# Side-chain choices in an antibody against a phage tail assembly chaperone-like protein

The target was a phage tail assembly chaperone-like domain-containing protein from Pseudomonas. Its binding site consisted mostly of loops and strands, where acidic side chains lay among prolines and hydrophobic residues. The binder was an antibody Fv, with heavy-chain (HC) and light-chain (LC) variable domains. All structures and binding effects described here were computed, and none was measured.

Target sequence: MTEIILFSPSTCGAYLPDVHELDIPDDVVPVFLRNWEALLNELATTPKKIGAGPDGQPILVEPPPFDRATLQSIGLEWRNAQLASTDTLVARHRDELEGSGLTTLTAVQYSDLQMYRQQLRQWPQREEFPSIQYRPQLPDWLSERT

Starting Fv, numbered sequentially along each chain: VH: QVQLQESGPGLVKPSETLSLTCTVSGFSVSKYNLHWVRQAPGKGLEWLGVIWSSGYALYNTPFTSRLTISVDTSKNQFSLKLSSVTAADTAVYYCARQRILALDHWGQGTLVTVSS VL: EIVLTQSPDFQSVTPKEKVTITCRASQSVYIFLHWYQQKPDQSPKLLIKHATKLESGIPSRFSGSGSGTDFTLTINSLEAEDAATYYCQQGLESRSTFGQGTKLEIK

Predicted structure:
């Protein structure tokens, strides 16, 4: 059984001497399998990735920044979650008006909520999208209730 | 063609510093681990040290206080300095390239004589 | 430190004979044992890498075997040009080591 794997600093990949002979990068260094497995176990619990230390040994490093397409996807998911989380407040207000007429939100609060939801619907079309700094701001009274 | 060539003074006085340069062609020093090995007249090969492209170096234990290996990626060269030399440091000095843990190419070697 | 001990130190050999040189490591080097040939007044030349893999351009009469601590270089039909000193080298540790060498001479 192999107790040693070969790690390439240039590819950040692991190679087995018996399996990858023709495709093993020139710069590989030997790494004990137990150390590699410990690194993989740690990797499973962090957003870090495998990189190379100064002596060519594998280490965990910070991942590169997200590209624009990924940031856009994150922004859409956040926007959709905000709309979904406020749907129940809208539904409750409408039910209360049809029933007793006594509502949990004031008319001003409901108007603020509808304004916020309109800003959320328009957010992906704005030039500032998907910057977190420019996301529609939650009404103050709503953050206090959550 | 992969080539390595050692250069430096062939005669060094006792107590002074031996300084050698390995100039390489056909590959970049930034992509390989690079070694120095020496051979005293009539004796076997003695491993001296290795350097990574990062500038990190590791030396044979008896030489840790006297030996410095460095790399210059802009000149495609790496070098050896051995301080406080004695007659025991007279040897042919080789530079070599590591490829997949083996030393696949060697320089022709340069004789350095330590004599007053 | 991993010590490599070669045997024999010296051997006088006849062309066409089979020659066997051994290298013993003080601790396992797995397959990371390499063989070099050094002819008089020349640089060492890699013959065998990773215990058994013949380097490109090396004649097929050379072969290597072993793993762990016990390794063998074999020349199956010796030629006059094979008169040289042969060294084993471990590449497992970054602080590498060489065996003391085996000198082959032609009778």

In the starting model, HC Tyr32, Arg99 and Ile100 gathered around target Asp26, while HC Trp52, Ser54 and Tyr56 met the target loop containing Pro54 and Asp55. LC Tyr30, Ile31, Phe32 and Leu92 covered a largely hydrophobic surface that included target Ile4, Leu6, Pro17 and Pro30. LC Lys53 formed a salt bridge with target Glu21.

Each variant was built from and compared with the best design up to that point, called the parent.

## 1. HC Y56V

The HC Y56V edit in CDR-H2 was computed to be unfavorable. The tyrosine had rested against target Pro54 and Asp55, whereas the valine could not be placed with confidence. Aromatic rings often stack well on proline, and a short, branched side chain probably could not supply the same surface. Tyrosine was retained.

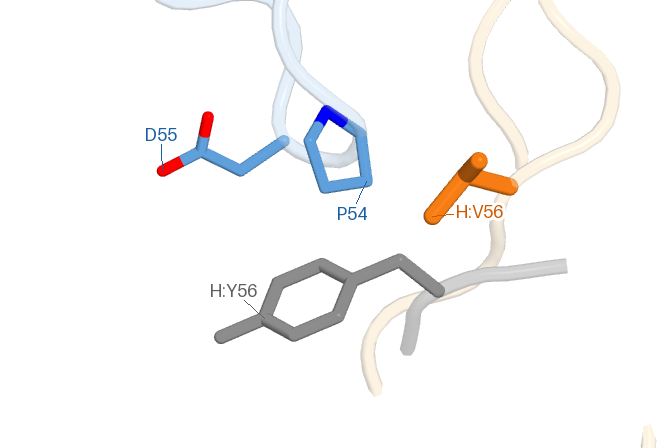
HC Y56V beside target Pro54 and Asp55, with the old side chain in gray, the new one in orange and target residues in blue. Throughout, dashed lines are the polar contacts of just the one model drawn; the text counts only contacts that most of the models share.

## 2. HC R99N

With HC R99N in CDR-H3, the variant was predicted to bind far more weakly. The arginine had lain against target Asp26 and formed a salt bridge with it, but the position of the asparagine was uncertain. Being shorter and neutral, asparagine likely gave up both reach and attraction to this acidic loop. The parent was unchanged.

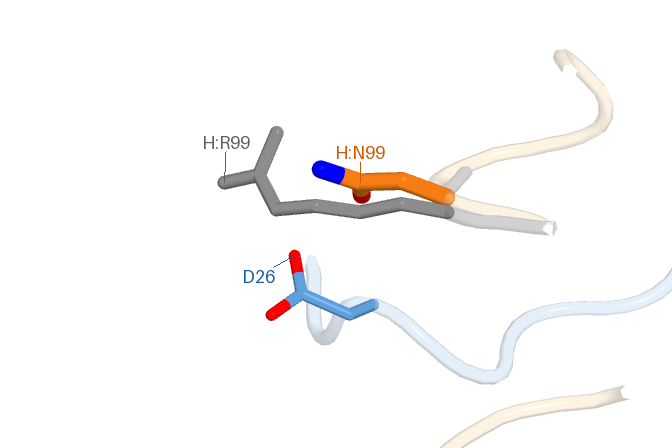
HC R99N beside target Asp26.

## 3. HC W52F and HC R99K

The variant combining HC W52F in CDR-H2 with HC R99K in CDR-H3 scored above the parent. Phenylalanine stayed against target Asp55 but lacked the hydrogen bond that tryptophan had donated to that residue's backbone. Lysine kept a positive charge and contact with target Asp26, although no salt bridge was modelled.

These contacts did not explain the gain, and neither edit could be credited separately. The result did suggest that the lost polar interactions were dispensable in this combination. Both edits were carried forward.

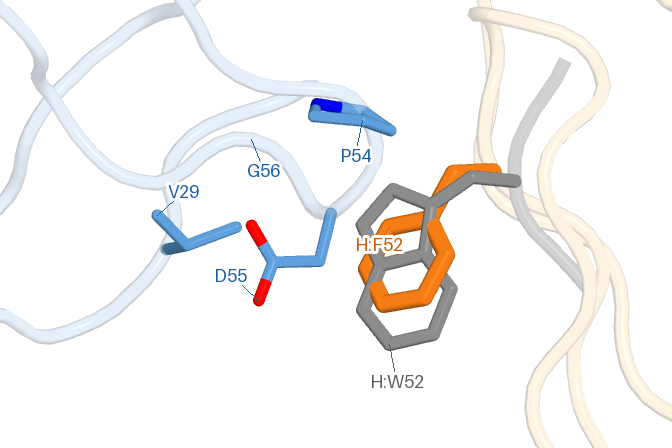
HC W52F with target Val29, Pro54, Asp55 and Gly56.

## 4. HC S53I

The HC S53I variant, altered in CDR-H2, was predicted to bind more tightly. Serine had made no persistent contact with the target, whereas isoleucine reached target Pro9. HC Leu101 also gained contact with target Val29. The larger aliphatic side chain probably helped by covering nonpolar proline surface that serine had left exposed. This variant became the parent.

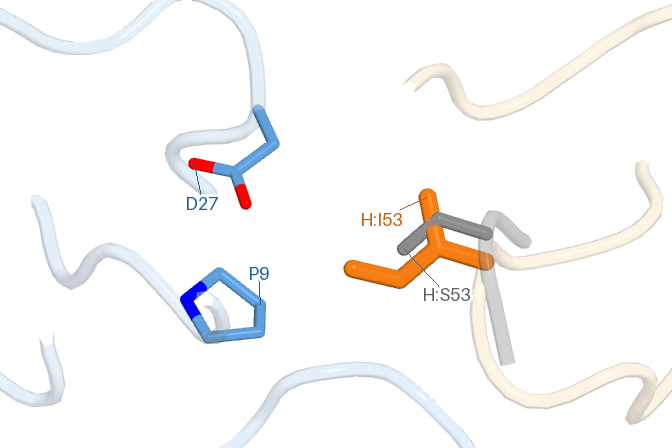
HC S53I with target Pro9 and Asp27.

## 5. HC Q98I and LC E93D

Together, HC Q98I in CDR-H3 and LC E93D in CDR-L3 were computed to be unfavorable. HC Gln98 had only grazed target Asp26 and Val28, and isoleucine made no lasting contact. Neither acidic side chain at LC position 93 consistently engaged the target.

Elsewhere, HC Ile53 parted from target Pro9 and HC Leu101 from target Val29. One or both edits may therefore have disturbed how the binding loops were positioned. Neither was kept.

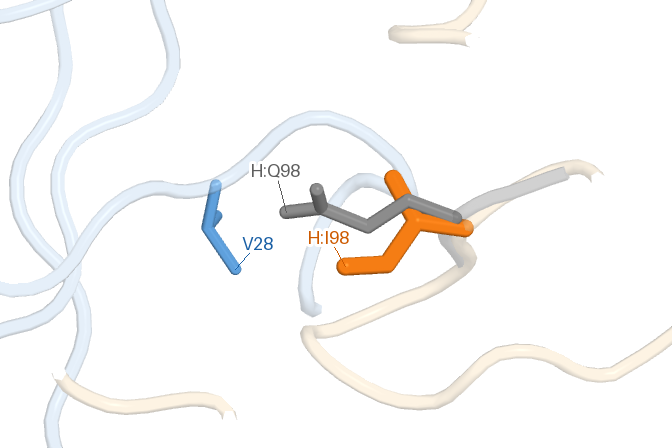
HC Q98I near target Val28.

## 6. HC I53L

The HC I53L variant scored about level with the parent. Isoleucine had contacted target Pro9, while leucine leaned against target Asp27. The two isomers offer similar nonpolar bulk, and one contact apparently compensated for the other. Isoleucine stayed in place.

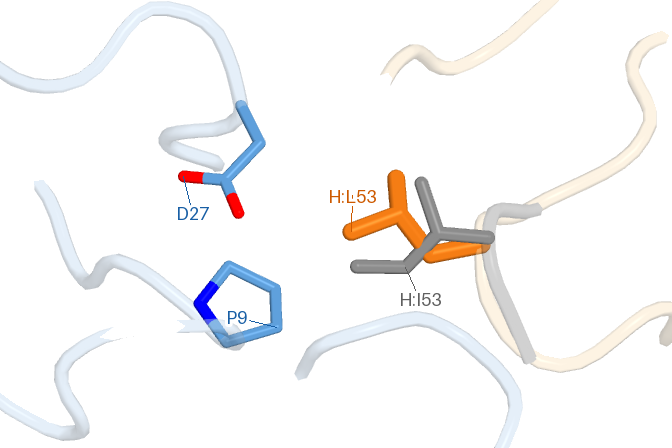
HC I53L with target Pro9 and Asp27.

## 7. HC I100V

Predicted binding was essentially unchanged by HC I100V in CDR-H3. Isoleucine had touched target Ile24, Asp26 and Val28. Valine retained only the contact with target Asp26, including the hydrogen bond between their backbones. Such a bond does not depend directly on side-chain length, which may explain why the smaller residue was tolerated. The edit was not adopted.

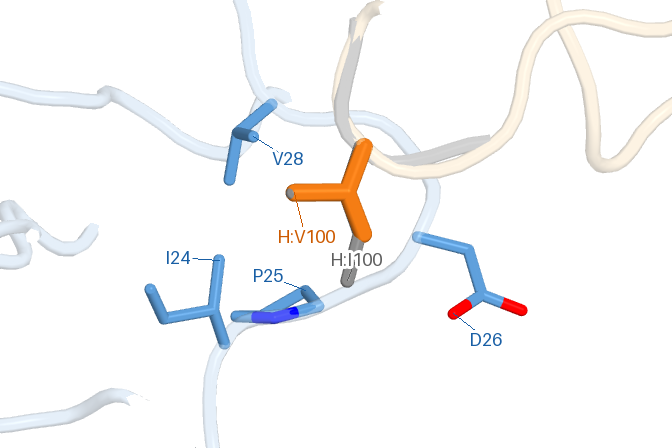
HC I100V with target Ile24, Pro25, Asp26 and Val28.

## 8. HC N33H

The HC N33H edit in CDR-H1 was computed to be strongly favorable. Asparagine had merely brushed target Val29. Histidine settled against target Asp27 and formed a hydrogen bond to its backbone. An imidazole ring combines a flat packing surface with hydrogen-bonding nitrogens, and that combination probably suited this loop. The edit passed into the new parent.

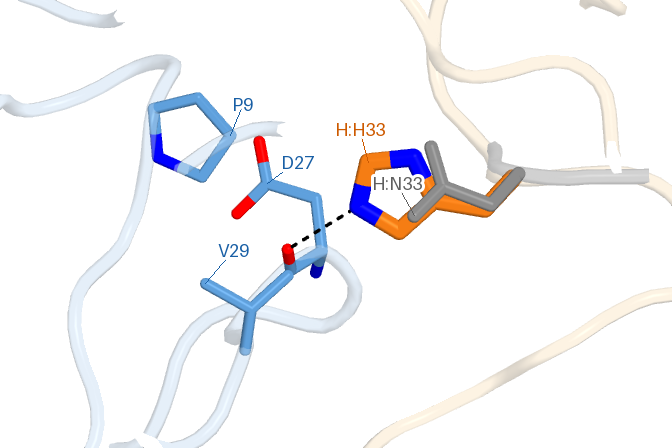
HC N33H with target Pro9, Asp27 and Val29.

## 9. HC H33K

Editing the same position again, HC H33K gave a variant that scored far below the parent. Lysine lost both the packing and the backbone hydrogen bond at target Asp27, leaving marginal contact with target Val29. HC Ile53 and Leu101 also lost their contacts with target Pro9 and Val29, respectively.

A positive charge near an acidic loop was evidently not enough. The shape and hydrogen-bond geometry of histidine seemed to matter more, and it was retained.

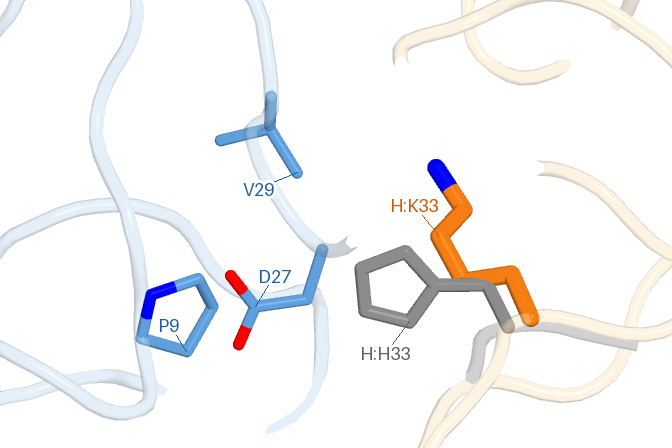
HC H33K with target Pro9, Asp27 and Val29.

## 10. HC I53P

Weaker binding was predicted for HC I53P. In this parent, isoleucine contacted target Pro9 and Asp27, but proline held no stable contact. HC His33 also lost its hydrogen bond and packing with target Asp27, and HC Leu101 separated from target Val29. Proline restricts the backbone and projects less far than isoleucine or leucine, so it may have unsettled the neighboring loops as well. The edit was discarded.

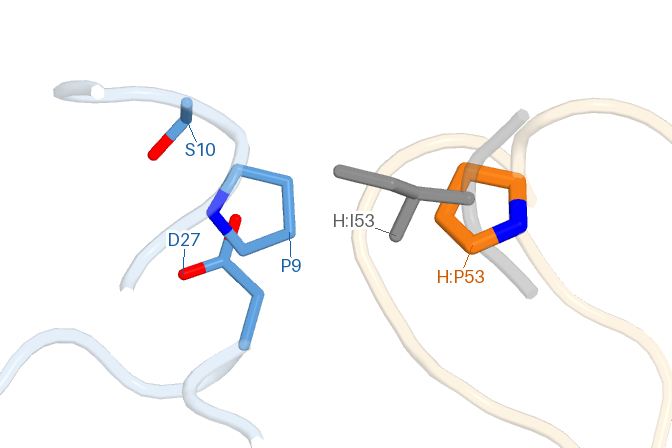
HC I53P with target Pro9, Ser10 and Asp27.

## 11. HC Y56L and HC K99Y

The pairing of HC Y56L and HC K99Y was computed to be strongly unfavorable. Leucine still met target Pro54 and Asp55, and the new tyrosine kept contact with target Asp26 while adding a hydrogen bond to it. HC Leu101 gained contact with target Val28, whereas LC Leu92 lost target Pro30.

The contacts alone did not account for so large a decline. Removing the positive charge at HC position 99 or the aromatic ring at HC position 56 could have contributed, consistent with the earlier single edits, but their shares could not be separated. The parent was kept.

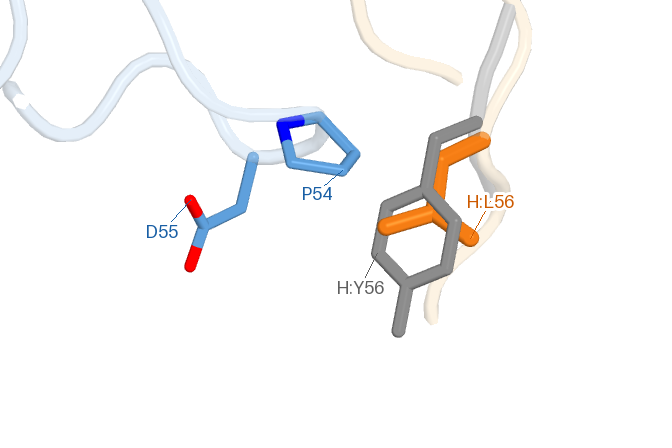
HC Y56L beside target Pro54 and Asp55.

## 12. HC F52Y and LC Y30E

A variant carrying HC F52Y and the CDR-L1 edit LC Y30E scored below the parent. Either ring at HC position 52 contacted target Asp55. LC Tyr30 had hydrogen-bonded to target Glu3 and lain against target Glu3, Ile4 and Phe32. Glutamate bonded to the backbone of target Glu3 and still touched Glu3 and Ile4, but no longer reached target Phe32.

Contacts gained by HC Ile100 with target Val28 and by LC Leu92 with target Ile4 did not compensate. Lost aromatic packing and repulsion from target Glu3 were plausible causes, although a cost from the HC edit could not be excluded. Both edits were dropped.

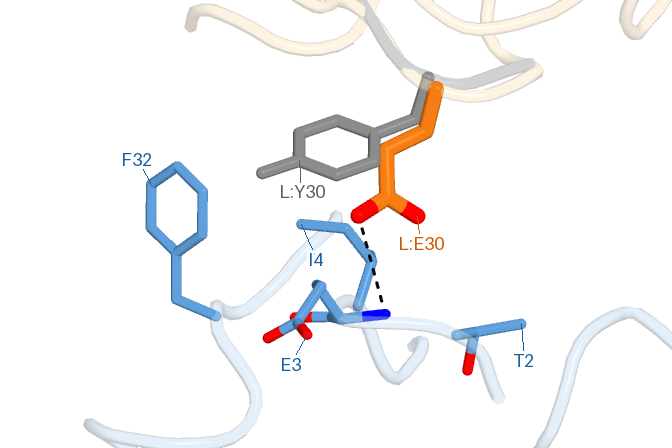
LC Y30E with target Thr2, Glu3, Ile4 and Phe32.

## 13. HC F52P

The HC F52P variant was predicted to bind much more weakly. Proline, like phenylalanine, touched target Asp55, and HC His33 gained contact with target Val29. However, HC Tyr56 lost target Asp55 and HC Ile100 lost target Ile24. Exchanging a broad aromatic ring for a small, constraining one may have distorted CDR-H2 and its surroundings. Phenylalanine remained.

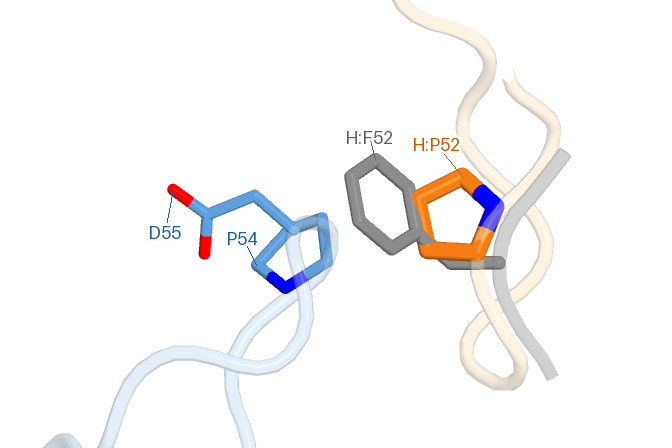
HC F52P beside target Pro54 and Asp55.

## 14. LC G91A

The LC G91A edit in CDR-L3 was computed to be roughly neutral. Glycine and alanine each made only glancing contact with target Pro30. Neighboring LC Leu92 lost its packing against that proline, with no clear net cost. The added methyl group appeared to be tolerated, but it was not carried forward.

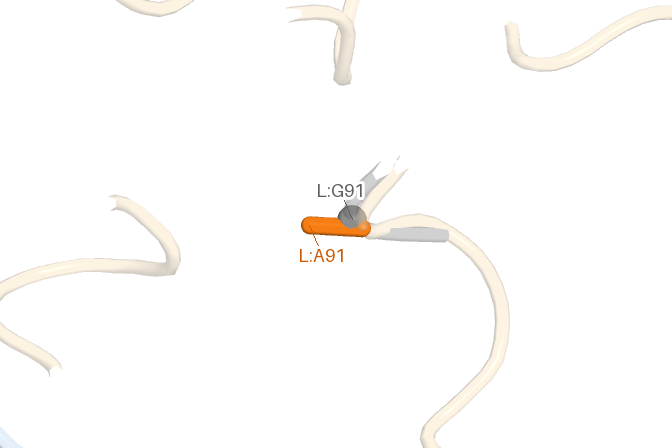
LC G91A, with no target residue near enough to be drawn.

## The final design and the preferences of the site

The best design was variant 8, which carried HC N33H, W52F, S53I and R99K with an unchanged LC. It scored far above the starting Fv, and its interface was modelled with confidence.

Final Fv: VH: QVQLQESGPGLVKPSETLSLTCTVSGFSVSKYHLHWVRQAPGKGLEWLGVIFISGYALYNTPFTSRLTISVDTSKNQFSLKLSSVTAADTAVYYCARQKILALDHWGQGTLVTVSS VL: EIVLTQSPDFQSVTPKEKVTITCRASQSVYIFLHWYQQKPDQSPKLLIKHATKLESGIPSRFSGSGSGTDFTLTINSLEAEDAATYYCQQGLESRSTFGQGTKLEIK

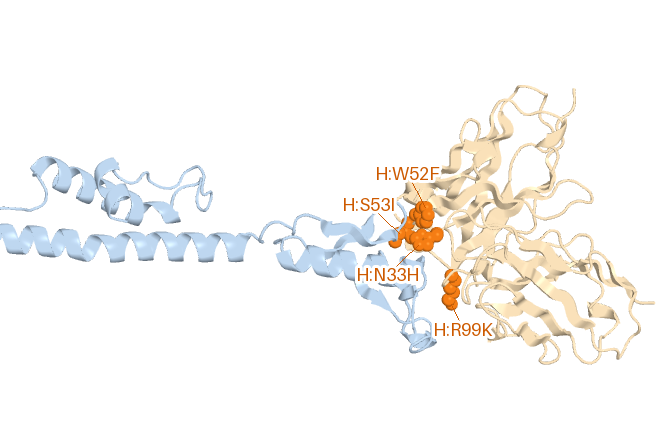
The final complex, with the target in pale blue, the binder in pale orange and side chains that differ from the start as orange spheres.

At the target's Asp26–Asp27 loop, the predictions favored histidine at HC position 33, where it both packed and bonded to the target backbone, far above asparagine or lysine. They also favored a long, positive side chain at HC position 99, although a salt bridge did not appear essential. HC position 100 accepted isoleucine or valine with its backbone hydrogen bond intact.

In CDR-H2, the predictions favored aromatic residues at HC positions 52 and 56, facing target Pro54 and Asp55, and isoleucine or leucine at HC position 53, near target Pro9 and Asp27. The best design also kept LC Tyr30 against target Glu3, Ile4 and Phe32. HC Tyr32, Ser54 and Leu101 and LC Phe32, Lys53 and Leu92 completed the modelled interface, but no alternatives to them were tested.

The predictions argued against proline at HC position 52 or 53, valine at HC position 56 and asparagine at HC position 99. Less certainly, because the edits came in pairs, they disfavored an acidic residue facing target Glu3 and the changes tried at HC Gln98 and LC Glu93. Overall, they favored rings and aliphatic side chains fitted closely to the target's loops, with positive charge placed specifically beside target Asp26.